# Side-chain swaps in a minibinder against a Rhodococcus NTF2 family protein

The target is a nuclear transport factor 2 (NTF2) family protein from Rhodococcus.

Target sequence: MNPDVTTLIQGELDDMYDAFQHRDWERFNVHLDPSVTAWETHLPEMIDGQAELDALRASRPAPARLSDFGASALKVDSWGDTALARYLLIGIDAATAIERRSRVTEAFRWNGTRWVIVHRHSERLQPVPSA

Starting binder: MFSKKEIEELREIGEELKDIKDKNNGDESSLRLIARILIKFIAKSYGSDGYPIKISIKDLKTIYDVLKENGFTKKQINAILDIILNVLRDDGPF

Co-folded model of the target and the binder:
């Protein structure tokens, strides 16, 4: 039984966010198309290409690690070698139990080996206490 | 920026925060709880969904002053502010 596209994309996101938590940028970048573009709430301009992302990442402090960090409530539609993923990115600040949440929309493409992100839009939400 | 009404609310909260600090001798768990309460106040004041919270230096000073007025030491205030600023960091995996 072949896993469906949603299962494959959840696996890509799980590995990508685990790579982030370990600050393993080489592993993180495996999940990105070299020409990936991204809108981020914290940046005034669109990130355009993996090289620009690498430069931005090198120019700033390492982000905080969060517990239970990952994609939840994932929904995927796919059309051939293109997929649209929508999910909540949630992590918990261990010191305060505050959830940090983002709404994420990502366009994926099958590159012959894996689903890779070609475009990301991330919207930071107001932090909330965890239940 | 905090409104005049919100500054008055923050002073009332400050008295509650003093009680939390005093009951627990200002231990680390009480400072974390105080930071959590202040994060909730900041989030409510600055707005709702979809925006990063970029707290102004003036509003940080207001929080500092309210805590100082309620007997918090500089070390305690800095610890609380460090926790708040870490949670509110406008960062991400990208």
């Amino acid at each position: 039984m072949n896993p469906d596209v949603t299962t494959l994309i959840q696996g890509e996101l799980d590995d990508m966010y685990d790579a982030f938590q370990h600050r393993d940028w080489e592993r993180f970048n495996v999940h990105l198309d070299p020409s990936v573009t991204a809108w981020e709430t914290h940046l005034p301009e669109m990130i355009d290409g993996q090289a620009e992302l690498d430069a931005l990442r090198a120019s700033r402090p390492a982000p905080a690690r969060l517990s239970d960090f990952g994609a939840s409530a994932l929904k995927v539609d796919s059309w051939g070698d293109t997929a649209l993923a929508r999910y909540l990115l949630i992590g918990i600040d261990a010191a305060t139990a505050i959830e940090r949440r983002s709404r994420v929309t990502e366009a994926f493409r099958w590159n012959g080996t894996r689903w890779v992100i070609v475009h990301r839009h991330s919207e930071r939400l107001q932090p909330v206490p965890s239940a | 920026m905090f409104s005049k009404k919100e500054i008055e609310e923050l002073r009332e909260i400050g008295e509650e925060l003093k009680d939390i600090k005093d009951k627990n001798n200002g231990d680390e768990s009480s400072l974390r709880l105080i930071a959590r309460i202040l994060i909730k106040f900041i989030a409510k004041s600055y707005g709702s969904d979809g925006y990063p919270i970029k707290i102004s230096i003036k509003d940080l000073k207001t929080i500092y002053d309210v805590l100082k007025e309620n007997g918090f030491t500089k070390k305690q205030i800095n610890a609380i502010l460090d926790i708040i600023l870490n949670v509110l960091r406008d960062d991400g995996p990208f």

All structures and binding changes described here were computed, and none was checked by experiment.

## 1. R32->D + R36->E

Both swaps reversed a charge in the binder's second helix. R32 had rested against target A95, while R36 hydrogen-bonded to the backbone of target T96 and lay against P129.

The pair was predicted to impair binding, and the starting design remained the template. No reliable bound pose emerged. Glutamate cannot donate hydrogen bonds as arginine does, which may have mattered, though either swap could have been responsible.

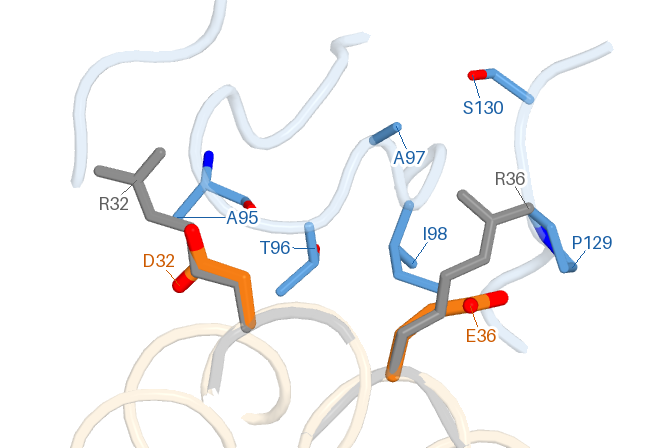
R32->D + R36->E laid onto the earlier pose near target A95, T96 and P129, with old side chains gray, new ones orange and target residues blue. These views use one predicted model apiece and draw its polar contacts as dashes; the text goes by what most predictions agree on, which may be fewer bonds.

## 2. D49->K + F94->K

Binder D49, in a loop, had no consistent partner. The C-terminal F94 sat among target F28, L32, A38, E40, L53 and R120, with its backbone bonded to R60.

This candidate was expected to reduce affinity and was dropped. It could not be placed confidently on the target. A charged lysine in that largely hydrophobic pocket was the likelier culprit, although it was not tested alone.

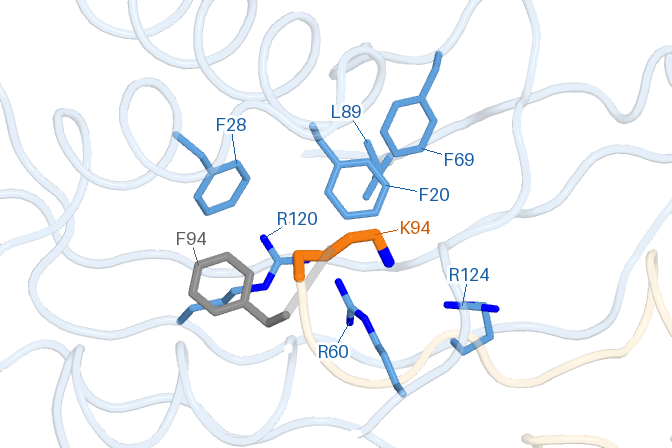
F94->K with target F20, F28, R60 and R120.

## 3. Y51->V + P52->F

In the binder's middle loop, Y51 only grazed target R124, and P52 leaned on target T41.

Binding was predicted to improve, making this the new template. V51 packed against target E123, and F52 against R124 and L125. Backbone-to-backbone hydrogen bonds appeared from binder F52 to target R124 and from binder G50 to target Q126. Proline lacks an amide hydrogen, so replacing it plausibly helped the loop pair with the end of this target strand. Valine also favors an extended backbone and may have contributed.

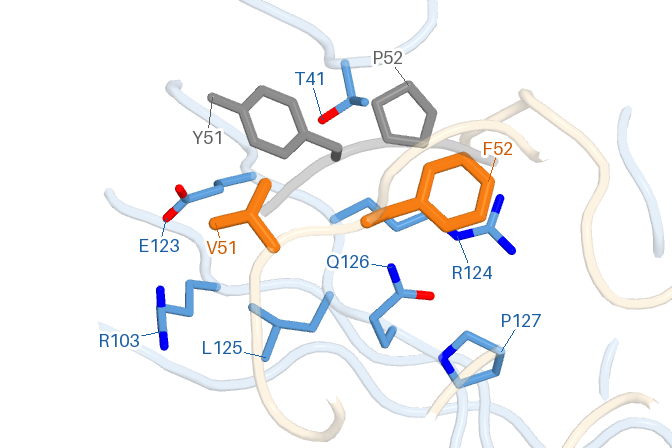
Y51->V + P52->F with target T41, E123, R124, L125 and Q126.

## 4. I39->S

I39, in the binder's second helix, packed against target I98.

The swap was expected to reduce affinity sharply and was not kept. The model found no convincing pose. Serine is small and polar, so it probably could not replace the hydrophobic contact between the isoleucines.

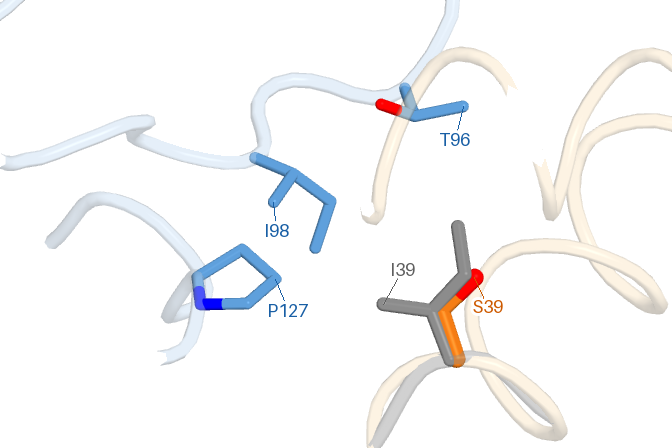
I39->S laid onto the earlier pose, with target T96, I98 and P127.

## 5. V51->A + F52->P

Binder V51 touched target E123, while F52 contacted R124 and L125 and paired with the R124 backbone.

A large loss of affinity was predicted, so the template stood. A51 only brushed target R124, P52 returned to T41, and the backbone bonds to R124 and Q126 disappeared. Proline at 52 had now lacked this pairing beside both tyrosine and alanine, suggesting that it was the obstacle, though trimming valine may have added to the cost.

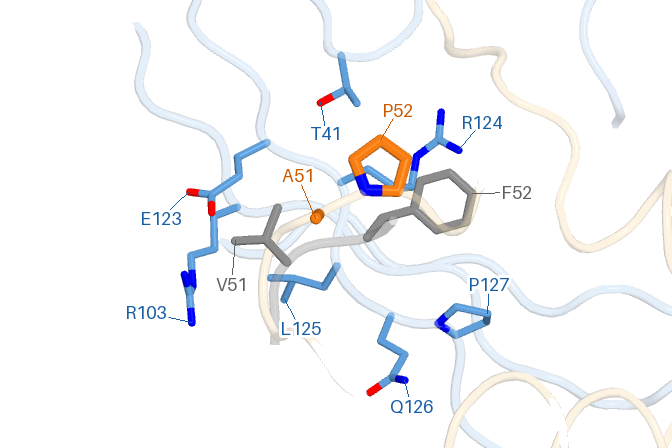
V51->A + F52->P with target T41, E123, R124 and Q126.

## 6. F52->E + F94->T

Binder F52 lay along target R124 and L125, and F94 occupied the pocket lined by target F28, L32 and L53.

Together the swaps were predicted to impair binding severely, and they were discarded. No dependable pose was obtained. Exchanging aromatic rings for smaller, polar groups probably weakened both sites, but their shares could not be separated.

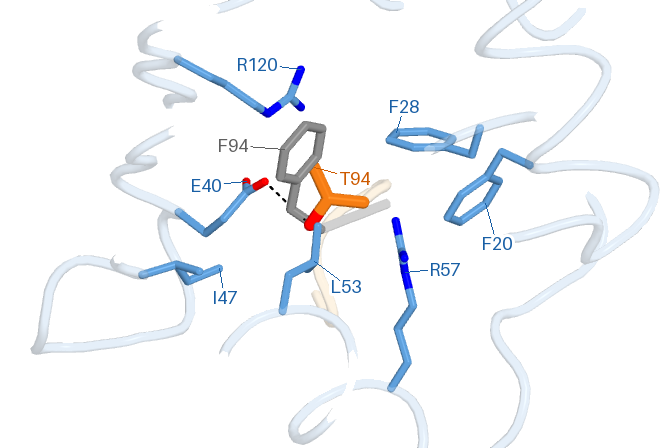
F94->T with target F20, F28, E40, L53 and R120.

## 7. G47->P + D91->E

G47, in the binder's middle loop, was marginally in contact with target Q126. In the tail, D91 formed a salt bridge with target R100, touched P63 and bonded to the A64 backbone.

The candidate was expected to reduce affinity greatly and was set aside. E91 kept the A64 bond and reached target R124 through its backbone, but lost R100 and P63. P47 still only grazed Q126. Among other shifts, binder F52 left target L125 and binder R89 left A64, which new contacts elsewhere evidently did not offset. Glutamate may have been too long for the salt bridge, or proline may have strained the loop.

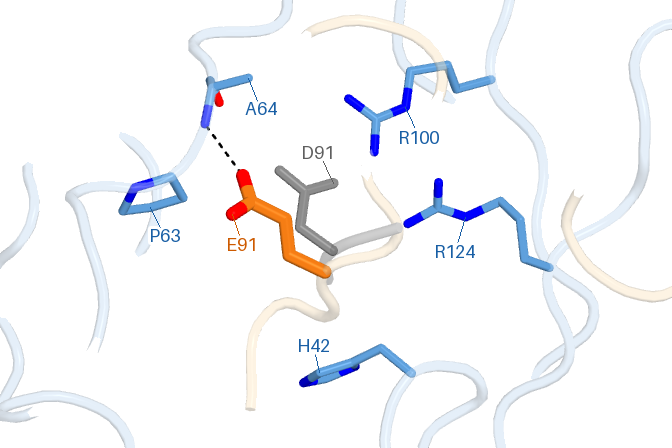
D91->E with target H42, P63, A64, R100 and R124.

## 8. L88->W

L88, at the end of the binder's fourth helix, rested on target P127.

Tryptophan was expected to enhance affinity and joined the template. It kept the P127 contact. The backbones of binder S48 and I53 gained hydrogen bonds to target R101 and Q126, respectively, while binder R89 lost its bond to R100. Aromatic rings stack well on proline, and the larger side chain may also have steadied the middle loop.

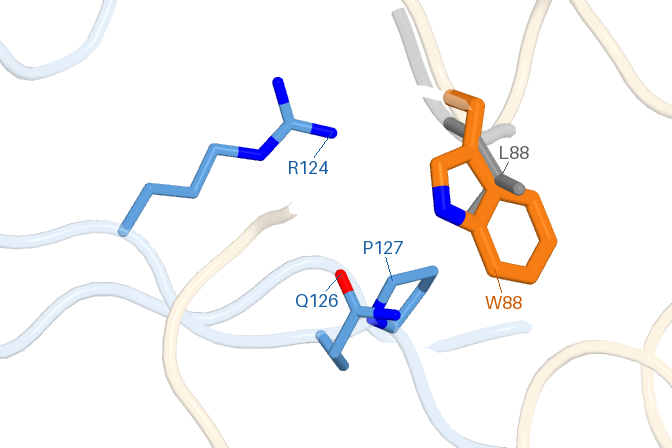
L88->W with target R124, Q126 and P127.

## 9. I39->E

Binder I39 still provided the second helix's contact with target I98.

Glutamate was predicted to impair binding heavily, leaving the template unchanged. As with serine, the pose was uncertain. A short polar residue and a longer charged one had both fared badly, pointing to a need for hydrophobic character here.

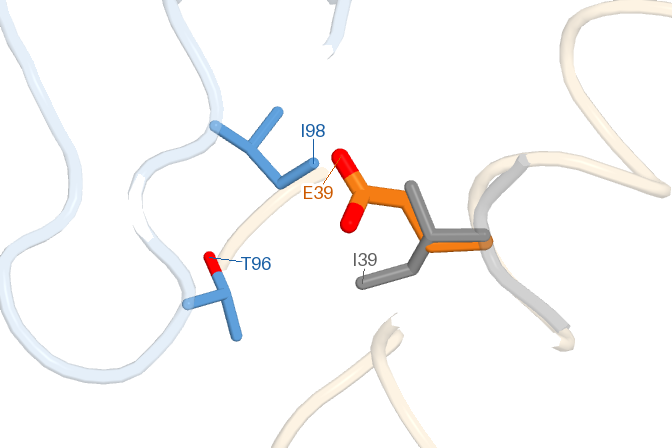
I39->E laid onto the earlier pose, with target T96 and I98.

## 10. P93->Y

P93, in the binder's tail, nestled against target Y17, F20 and L89, and its backbone bonded to R57.

Predicted affinity fell, and the swap was rejected. Y93 retained target F20 and L89 and reached L66 and F69, but gave up Y17 and R57. Binder F94 picked up the R57 bond, while D91 lost target P63 and A64, and V87 lost target D93. The bulky ring seemed to find room only by rearranging the tail.

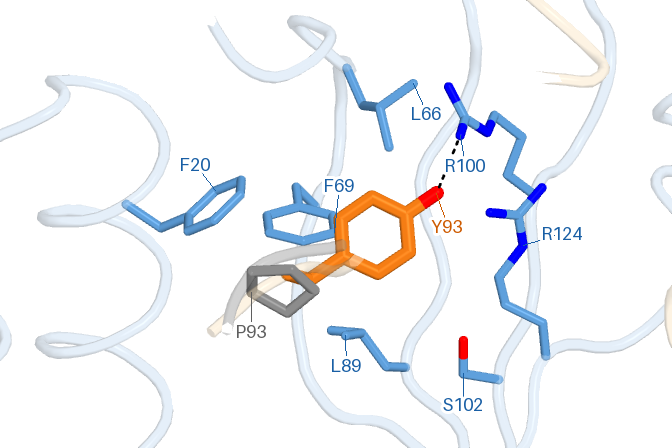
P93->Y with target F20, L66, F69 and L89.

## 11. S48->A

S48, in the binder's middle loop, reached target R101 through a backbone hydrogen bond.

Binding was predicted to stay about the same, so the template kept serine. A48 made the same bond, suggesting that the hydroxyl was dispensable. Binder P93 lost its bond to target R57 without evident cost.

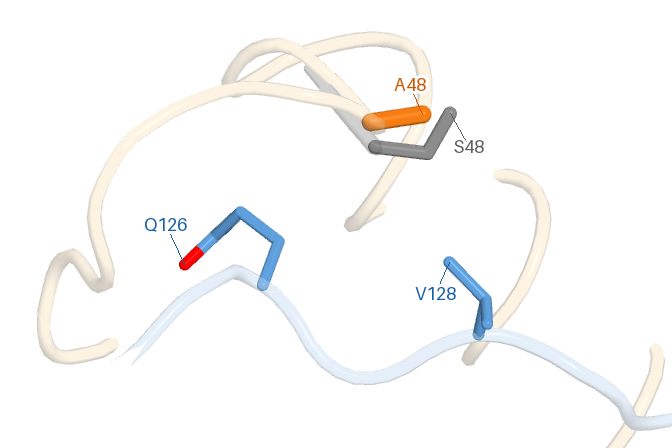
S48->A with target Q126 and V128.

## 12. P93->A

The ring of binder P93 contacted target Y17, F20 and L89, with a backbone bond to R57.

This swap was expected to reduce affinity and went no further. A93 touched only target F20. As with tyrosine, binder D91 lost target P63 and A64, and V87 lost target D93. Since larger and smaller replacements caused the same losses, proline's rigidity probably helped hold the tail in shape.

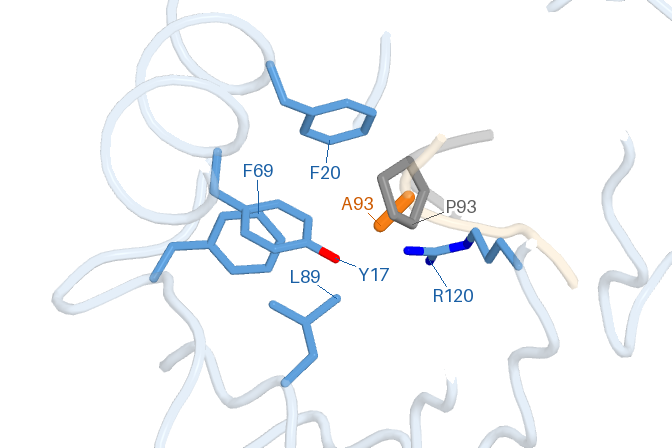
P93->A with target Y17, F20, F69 and L89.

## 13. R32->P + A43->V

In the binder's second helix, R32 lay against target A95, and A43 was at the fringe of target P127.

The combination was predicted to improve binding and became the template. P32 made only slight contact with A95, and V43 skimmed P127 and P129. These contacts did not explain the gain or show which swap produced it. Arginine at 32 was evidently not essential in this setting.

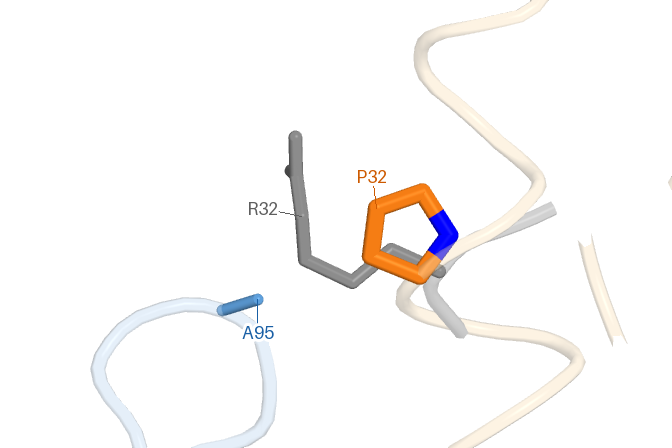
R32->P beside target A95.

## 14. D49->R + G92->K

Binder D49 lightly touched target R103. G92, in the tail, passed close to target F20, H42, R60 and P63.

A steep drop in affinity was expected, and neither swap was carried forward. R49 found no stable partner. K92 packed against target E40 and R60 and bonded to the T41 backbone, but neighboring binder P93 lost target Y17, F20 and R57. Despite further gains elsewhere, a long side chain in place of glycine may have pulled the tail out of its seat. An effect of R49 could not be excluded.

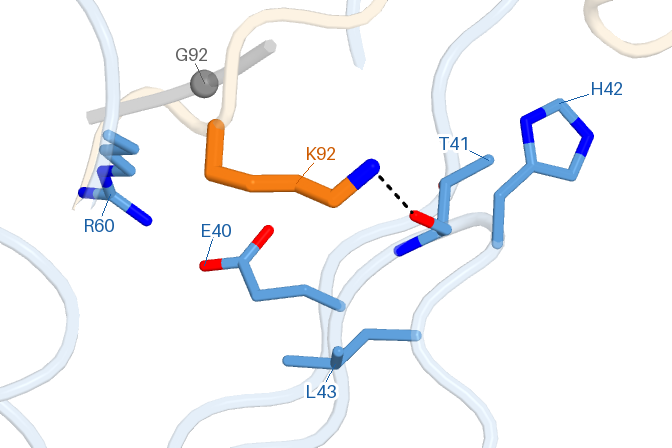
G92->K with target E40, T41, H42 and R60.

## 15. I83->L

I83, in the binder's fourth helix, had only glancing contact with target T96.

Leucine was expected to enhance affinity and was adopted into the template. L83 itself only grazed target A95 and T96. However, binder R36 gained hydrogen bonds to the backbones of target A97 and S130, and V43 settled onto P127. The benefit was probably indirect: leucine suits helices better than isoleucine and may have adjusted how the binder's helices packed.

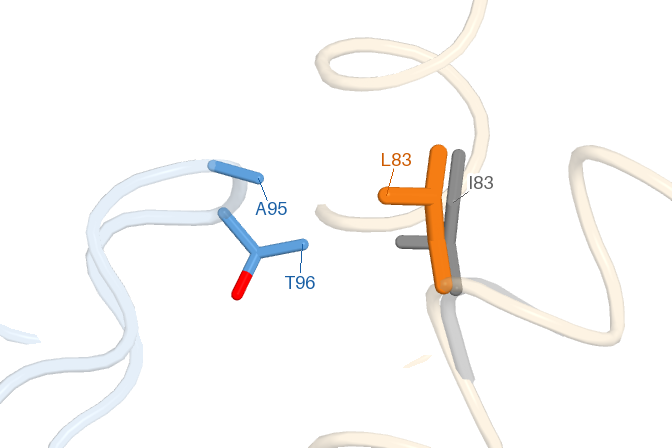
I83->L with target A95 and T96.

## 16. F94->M

Binder F94 filled the pocket formed by target F28, L32, A38, E40, L53 and R120, with a backbone bond to R60.

Methionine was predicted to impair binding, so phenylalanine stayed. M94 touched the same pocket residues, while its backbone bond moved to target R57. The contacts explained little, but a flexible chain may have filled the space less snugly than a flat ring.

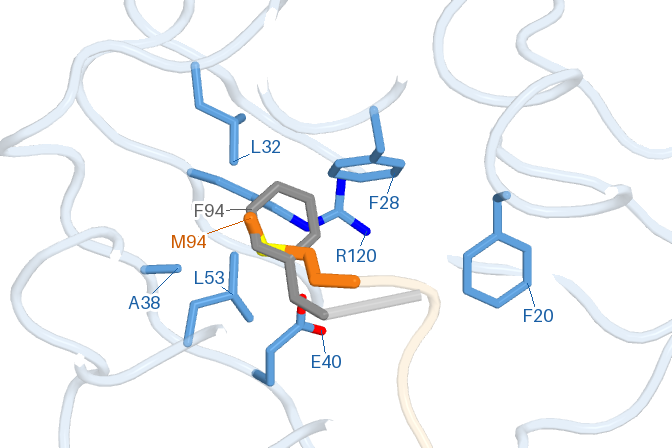
F94->M with target F28, L32, A38, L53 and R120.

## The best design and what the target favors

The best design was candidate 15, carrying R32->P + A43->V + Y51->V + P52->F + I83->L + L88->W. It had a confidently modelled interface and was predicted to bind far better than the starting design.

Final binder: MFSKKEIEELREIGEELKDIKDKNNGDESSLPLIARILIKFIVKSYGSDGVFIKISIKDLKTIYDVLKENGFTKKQINAILDLILNVWRDDGPF

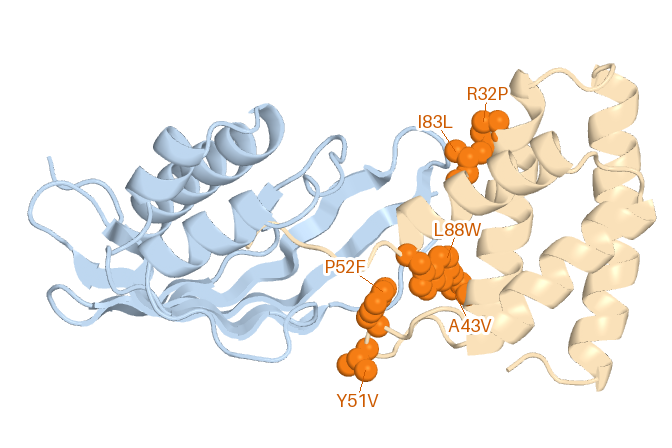
The final complex, with the target pale blue, the binder pale orange and side chains that differ from the start shown as orange spheres.

In the binder's tail, the predictions favored phenylalanine at 94 for the target's F28, L32 and L53 pocket, and proline at 93 against target Y17, F20 and L89. They also supported keeping G92 and the D91 salt bridge to target R100, although those positions were changed only in paired swaps.

Along target E123 to P127, they favored a loop able to pair through its backbone, with V51 and F52, backed by the large aromatic W88 on target P127. The second helix did best with hydrophobic I39 against target I98, and with R36 retained to bond to the target backbone. Leucine was preferred at 83, and the P32 and V43 pair helped for unclear reasons.

The predictions argued against polar residues at 39, proline at 52, replacing P93 or F94, and making both 32 and 36 acidic. New contacts were a poor guide on their own when they came with a disturbed tail.